User: The starting design is this nanobody: DVQLVESGGGLVQPGGSLRLSCAASGFTSRLLMMGWFRQAPGKEREFIGAIVVKSGTTYYAVSEKGRFTISRDNSKNTLYLQMNSLRPEDTAVYYCAASKVARISDDMEADMDYWGQGTLVTVSS
Its target is a cytosine/adenosine deaminase from Mycobacteriales: MTISDRERELLRRAIELAGEAGERGNRPFGSVIVVDDVAVAEGRNEVSSSGDISAHAELVALRRAITDGHGERLAGATVYASGEPCPMCAAACVWAGVGRIVFAASTAAFTSVIPDGPHFRLSCAEMIASSDAAIVVDGPRLEEEALPVMSRYAG

Structure prediction before any mutation:
């Protein structure tokens, strides 16, 4: 199965944001929140730069969407992520009511190039399945594009 | 446990139509995705399409655009595959499958937890 050219474009933007996070001294993860085909917020991992251990790219992007006034529109939104969301970010997607998560590099793939932990074995899809939410998890996609970006900034 | 039983297979002429059914029984409340696969003689099993149980959203393999339609009857726990404009190349054993996760990927087969025994569709003049 394939994703649309537009969806590939959005996922590539998340990968670009991951590179920007890495250039800023953070772990190389990026995310884009899309409502009705419009990107309404972006996020980069900011854990090291902010000192906030929860500042993962997806959570940052969701918080920015809310701060920018899109909170009620998050129902049914799509989250694009450069890497498979961890359980924290998957739970945030559940609470935000998003309809779909699209990610580039699976956890299994990116932990081979970013081995520093901690890492969860529970997949994003399994985390979502443990909830009442009807979120569809689509990934991995474009792993060959995401992994080089992640490995460049894995230090 | 979950049991999946396909029905509706048979012999059909090229250009014809056929509707397959898949009855799900057992602990079906945990199923989040159901789908159809097929295996032609001497070939690997291939994904046709899937439906998200909770939302009814459907996803199809690129190769099956426009000829096949997946639907589901929630009240009967029954998945359908409507096949139109059938060709001899559609001859295969058709399988129903189900998953406890709602995940779309390039390897849909790997996420399926339950499989039916299959129903044979033969398209021949």
């Amino acid at each position: 199965m394939t994703i649309s050219d537009r969806e590939r474009e959005l996922l590539r933007r998340a990968i670009e944001l991951a590179g920007e996070a890495g250039e800023r001294g953070n772990r190389p993860f990026g995310s884009v929140i899309v409502v009705d085909d419009v990107a309404v917020a972006e996020g980069r991992n900011e854990v090291s730069s902010s000192g906030d251990i929860s500042a993962h790219a997806e959570l940052v992007a969701l918080r920015r969407a809310i701060t920018d006034g899109h909170g009620e529109r998050l129902a049914g939104a799509t989250v694009y992520a450069s890497g498979e969301p961890c359980p924290m970010c998957a739970a945030a997607c559940v609470w935000a009511g998003v309809g779909r998560i699209v990610f580039a590099a699976s956890t299994a793939a990116f932990t081979s190039v970013i081995p520093d932990g901690p890492h969860f074995r529970l997949s994003c899809a399994e985390m979502i399945a443990s909830s009442d939410a009807a979120i569809v998890v689509d990934g991995p996609r474009l792993e060959e594009e995401a992994l080089p970006v992640m490995s460049r900034y894995a230090g | 446990d979950v049991q999946l039983v396909e029905s509706g297979g048979g012999l059909v002429q090229p250009g014809g139509s056929l509707r397959l059914s898949c009855a799900a029984s057992g602990f079906t409340s945990r199923l989040l995705m159901m789908g159809w696969f097929r295996q032609a003689p001497g070939k690997e099993r291939e994904f046709i399409g899937a439906i998200v149980v909770k939302s009814g959203t459907t996803y199809y393999a690129v190769s099956e655009k426009g000829r096949f339609t997946i639907s589901r009857d929630n009240s009967k726990n029954t998945l359908y595959l409507q096949m139109n404009s059938l060709r001899p190349e559609d001859t295969a054993v058709y399988y129903c499958a189900a998953s406890k996760v709602a995940r779309i990927s390039d390897d849909m087969e790997a996420d399926m937890d339950y499989w039916g025994q299959g129903t044979l569709v033969t398209v021949s003049s």
How does the nanobody sit on it?

Model: The predictions cannot place it reliably. All structures here are computed, and each effect comes from comparing modelled interfaces rather than from measurement. Residues are numbered sequentially along each chain, not by an antibody scheme.

User: What does S105I do in the binder's CDR3?

Model: S105 has no dependable contacts, and the change is predicted to diminish binding. The variant has no settled position either, so contacts cannot explain the result.

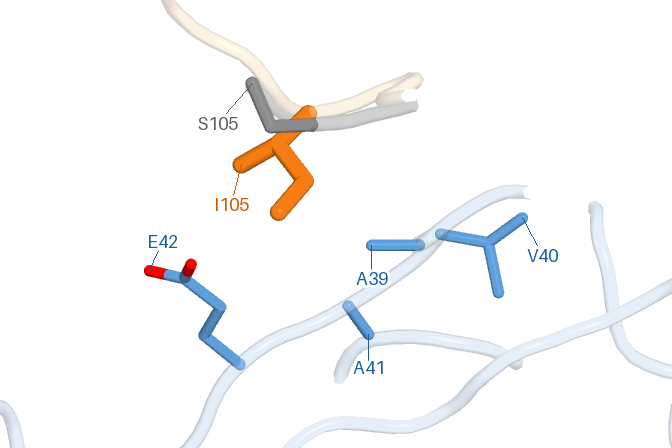
S105I near target V40 and E42, with the old binder laid onto the new pose (old side chain gray, new orange, target blue). These views use one predicted model apiece and draw its polar contacts as dashes; some don't hold up in repeat predictions, and the text doesn't count them.

User: And R103D, in the same loop?

Model: R103 likewise has no clear partner. Predicted affinity falls. With the placement still uncertain, the charge reversal cannot be tied to any target residue.

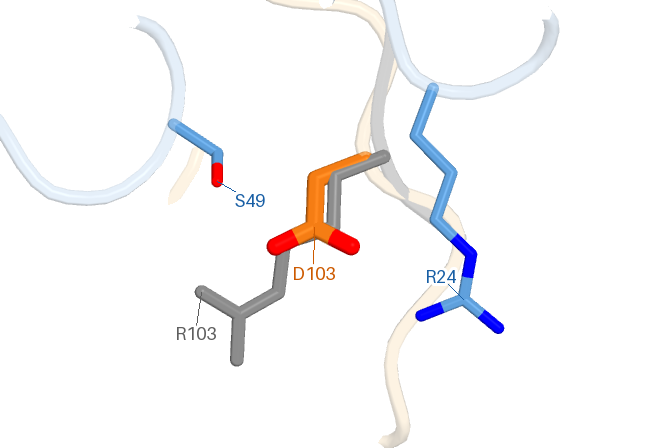
R103D near target R24 and S49, with the old binder laid onto the new pose.

User: What about L32N in CDR1?

Model: L32 has no contacts that can be trusted. Predicted affinity rises sharply, making this the best design so far. The nanobody now has a defined position, with N32 just grazing target A129. So light a contact hardly explains the gain, though a small polar residue may suit the loop better than a hydrophobic one.

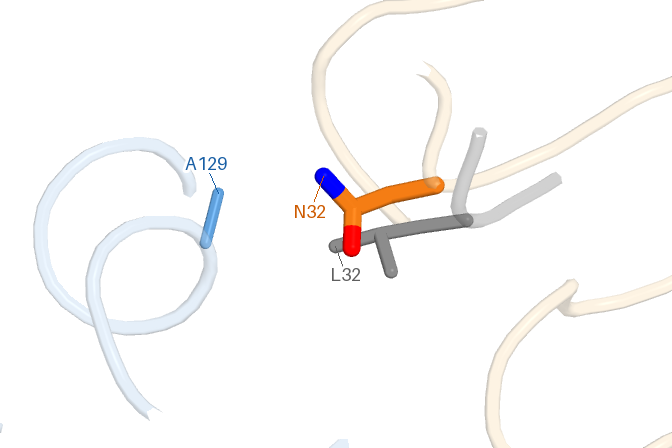
L32N beside target A129.

User: With N32 kept, what does K54Y do in CDR2?

Model: K54 hydrogen-bonds to the backbone of target S131 and rests against A134 in the same target loop. The change is predicted to impair binding severely, and the placement becomes uncertain again. A rigid ring probably cannot replace lysine's flexible reach to that backbone.

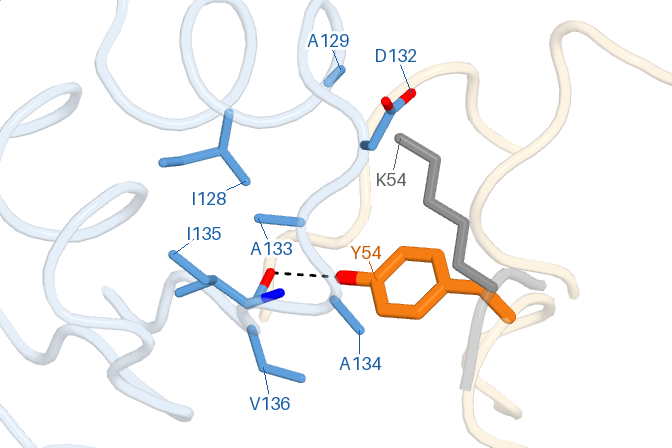
K54Y near target D132, A133 and A134.

User: How does the binder fare with R103L?

Model: R103 lies against A125, on a target helix. The change is predicted to boost binding and is carried forward. L103 touches both A125 and the target's strand residue V137, suggesting that a hydrophobic side chain suits this nonpolar patch better than a charged one.

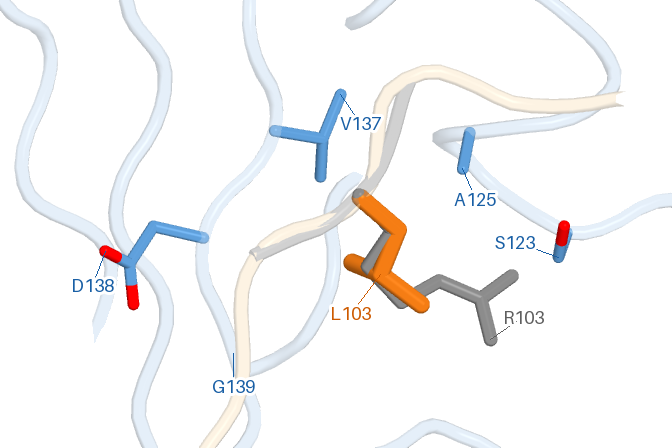
R103L with target A125 and V137.

User: What happens with L103W?

Model: L103 spans target A125 and V137. With tryptophan, predicted affinity is lower, so leucine stays. The ring keeps both contacts, adds the target's own F103 and S123, and hydrogen-bonds to its G139 backbone. Accommodating the bulk may cost more than these contacts return.

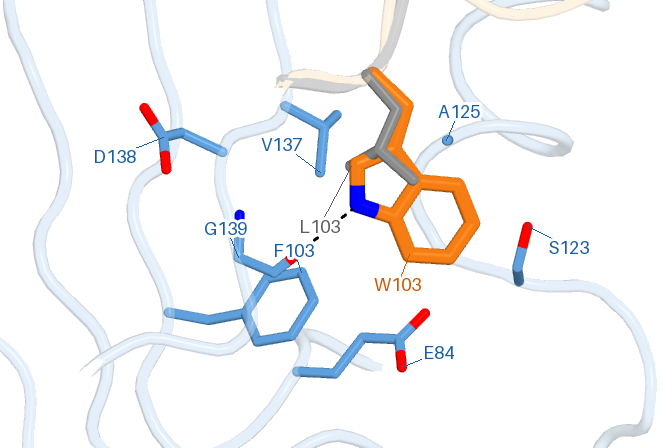
L103W among target F103, S123, A125, V137 and G139.

User: And A102M, next door in CDR3?

Model: A102 makes a backbone-to-backbone hydrogen bond with target V137. The change is predicted to diminish binding. Methionine keeps that bond and reaches target A134, but binder V52 loses its contact with target V136. The longer side chain may disturb neighbouring packing.

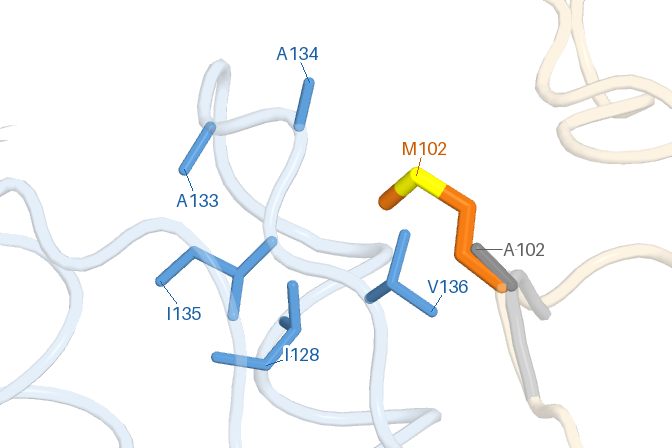
A102M near target A134 and V136.

User: What does D106Y do, further along CDR3?

Model: D106 sits against target R141 and forms a salt bridge with it. Predicted affinity falls steeply. The variant cannot be placed reliably, which suggests that the charge pair, impossible for neutral tyrosine, helps anchor the loop.

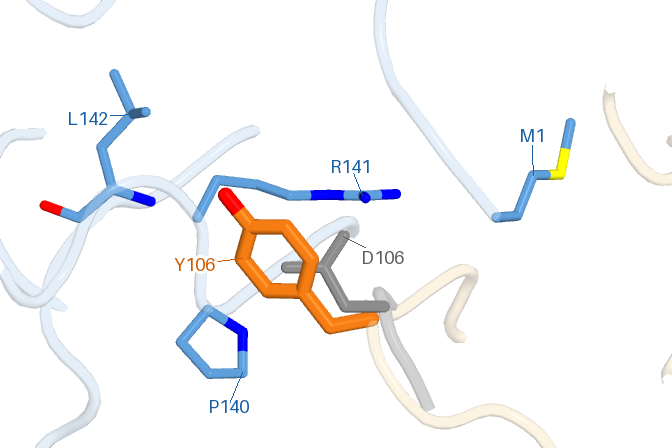
D106Y near target P140 and R141, with the variant laid onto the earlier design's pose.

User: How about L103V in the binder?

Model: Leucine rests on target A125 and V137. Valine is predicted to impair binding. It only brushes those two and target G139, although binder I104 gains contact with target V136. Valine seems too short to fill the space.

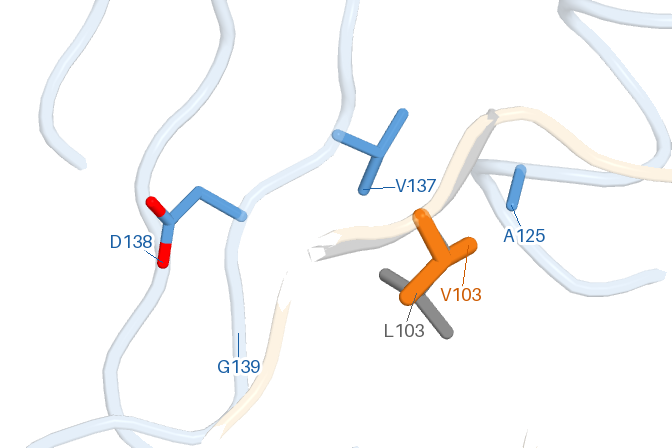
L103V with target A125, V137 and G139.

User: What of L31I in CDR1?

Model: L31 has no consistent contact with the target. Predicted affinity is essentially unchanged, and the change is not kept. Isoleucine finds no steady partner either, which probably explains why the different branching matters little.

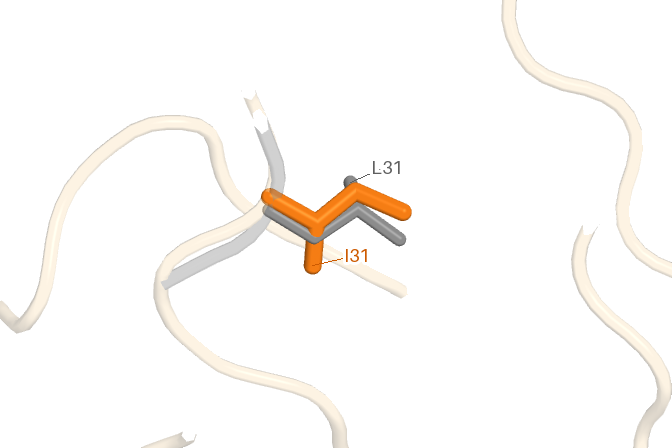
L31I, with no target residue close enough to draw.

User: And Y59D in CDR2?

Model: Y59 lies against target M1 and V136. Predicted affinity is lower for this variant. Aspartate retains only M1, while binder I104 picks up V136. A short, charged side chain is probably a poor substitute for a ring covering two hydrophobic residues.

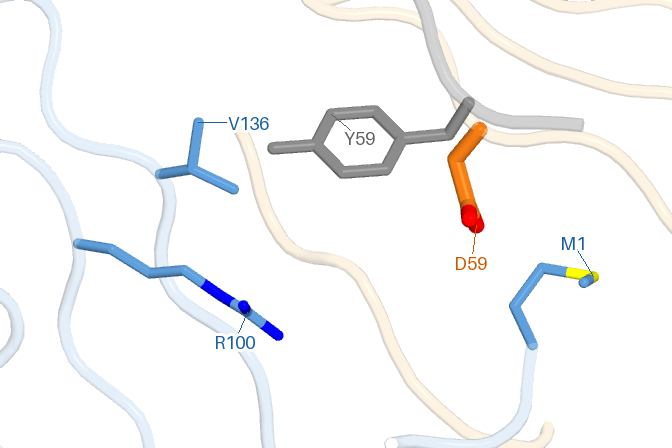
Y59D near target M1, R100 and V136.

User: What does V101W do in CDR3?

Model: V101 sits against the target helix at A125 and E126. The change is predicted to diminish binding greatly. Tryptophan keeps both contacts and adds target A129, but binder L103 loses A125. The large ring may push its neighbour off the helix.

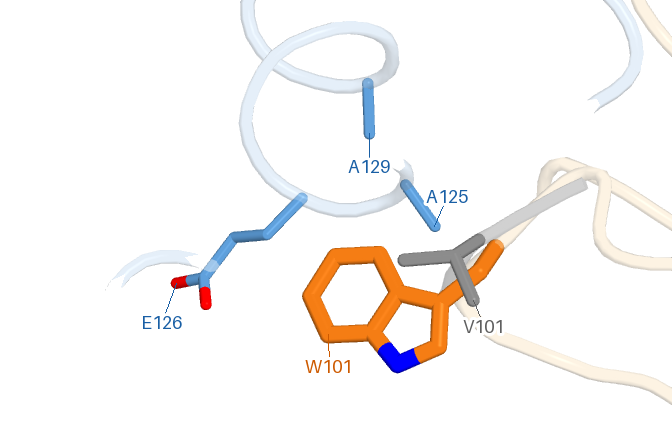
V101W with target A125, E126 and A129.

User: And I104L, also in CDR3?

Model: I104 touches target M1 and D138, while its backbone hydrogen-bonds to those of target V137 and G139. The change is predicted to improve binding, so it joins N32 and L103 in the best design so far. Leucine preserves all these contacts and adds target V136. Branching farther from the backbone probably lets it fit the strand better.

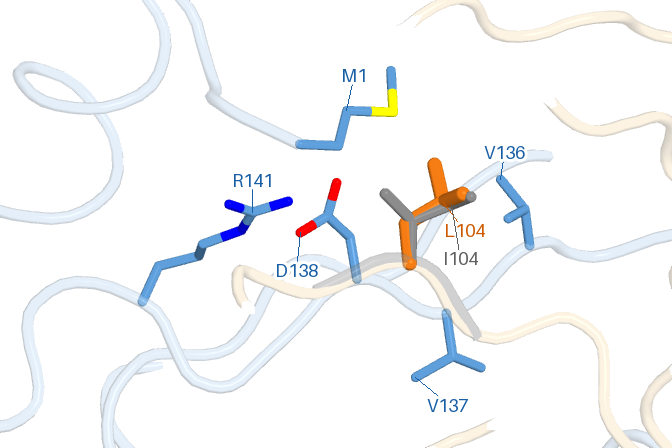
I104L with target M1, V136, V137 and D138.

User: On that design, what does L103Y do?

Model: Binder L103 still contacts target A125 and V137. Predicted affinity is much lower with tyrosine. It retains both, reaches target F103 and G139, and hydrogen-bonds to the G139 backbone. The contacts alone do not explain the loss, but a ring here may strain the adjacent backbone pairing.

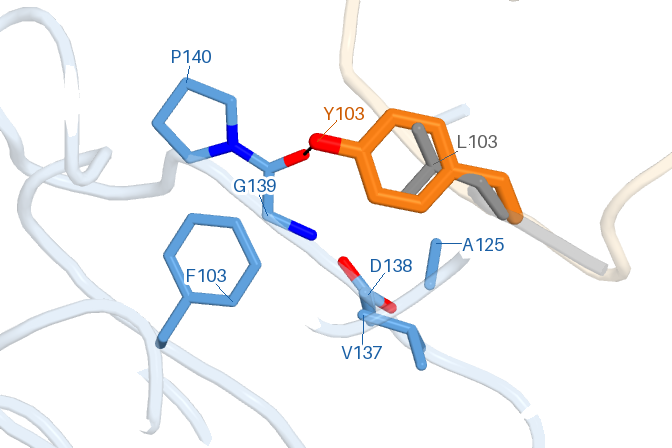
L103Y among target F103, A125, V137 and G139.

User: What about L103W, now that the binder carries L104?

Model: The leucine being replaced again touches target A125 and V137. This time predicted affinity falls sharply. Tryptophan makes the same contacts as before, including the bond to target G139, which supports the inference that aromatic bulk fits poorly here.

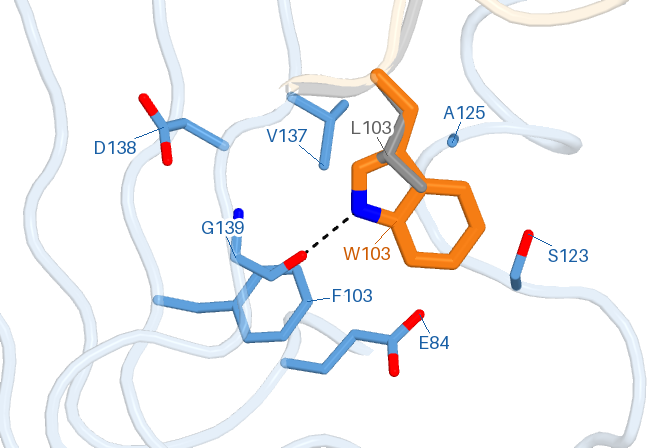
L103W near target F103, S123, A125, V137 and G139.

User: How does K54E fare in CDR2?

Model: K54 bonds to the backbone of target S131 and leans on target A134. The change is predicted to impair binding. Glutamate loses the bond and scarcely reaches A134. Unlike lysine, it cannot donate a hydrogen bond to a backbone carbonyl, a likely reason for the loss.

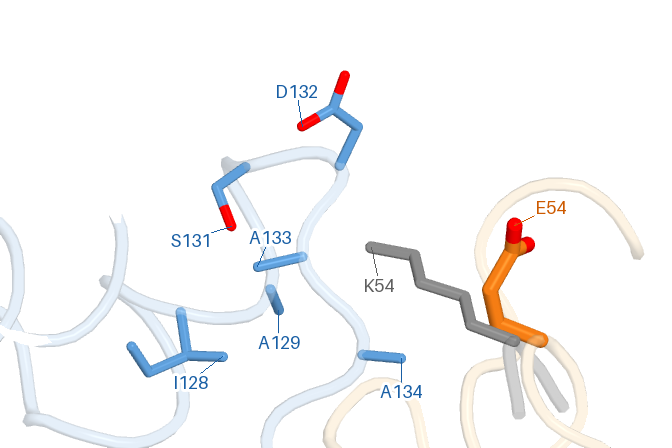
K54E near target S131 and A134.

User: And N32F in CDR1?

Model: N32 makes only glancing contact with target A129. Predicted affinity falls, so asparagine stays. Phenylalanine presses more fully on A129, while binder K54 shifts its hydrogen bond from the backbone of target S131 to that of D132. As with the original leucine, a larger hydrophobic residue may alter how the neighbouring loops settle.

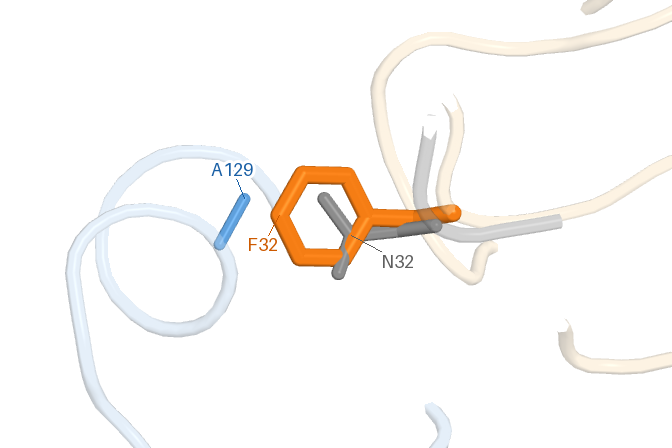
N32F beside target A129.

User: Which design is best overall?

Model: The one combining L32N, R103L and I104L: DVQLVESGGGLVQPGGSLRLSCAASGFTSRLNMMGWFRQAPGKEREFIGAIVVKSGTTYYAVSEKGRFTISRDNSKNTLYLQMNSLRPEDTAVYYCAASKVALLSDDMEADMDYWGQGTLVTVSS
Its predicted affinity is far higher than the starting design's, and its interface is modelled with confidence.

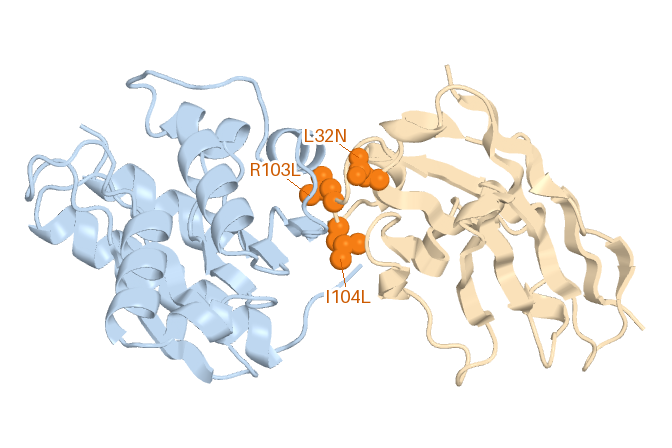
The whole final complex, with the target pale blue, the binder pale orange and the side chains from L32N, R103L and I104L as orange spheres.

User: What does this target want from a binder?

Model: The predictions favor a CDR3 running along the target's V136 to D138 strand. Backbone hydrogen bonds join binder A102 to target V137, L104 to target V137 and G139, and S105 to target M1. Around this pairing they favor fitted aliphatic side chains: valine at 101 against the helix, small alanine at 102, leucine at 103 between helix and strand, and leucine at 104 over target M1 and V136.

Binder V52 and aromatic Y59 also cover target V136, while binder F47, Y59 and M108 gather around target M1. The preferred polar residues on the binder are acidic D106 facing target R141, K54 donating to the target's S131 backbone, and small N32 at the edge.

The predictions disfavor aromatic rings at binder positions 32, 54, 101, 103 and 106, acids at 54 and 59, a long side chain at 102 and a shortened one at 103. Extra contacts alone do not ensure higher predicted affinity, and the modelled interface favors those that leave the existing packing and polar anchors intact.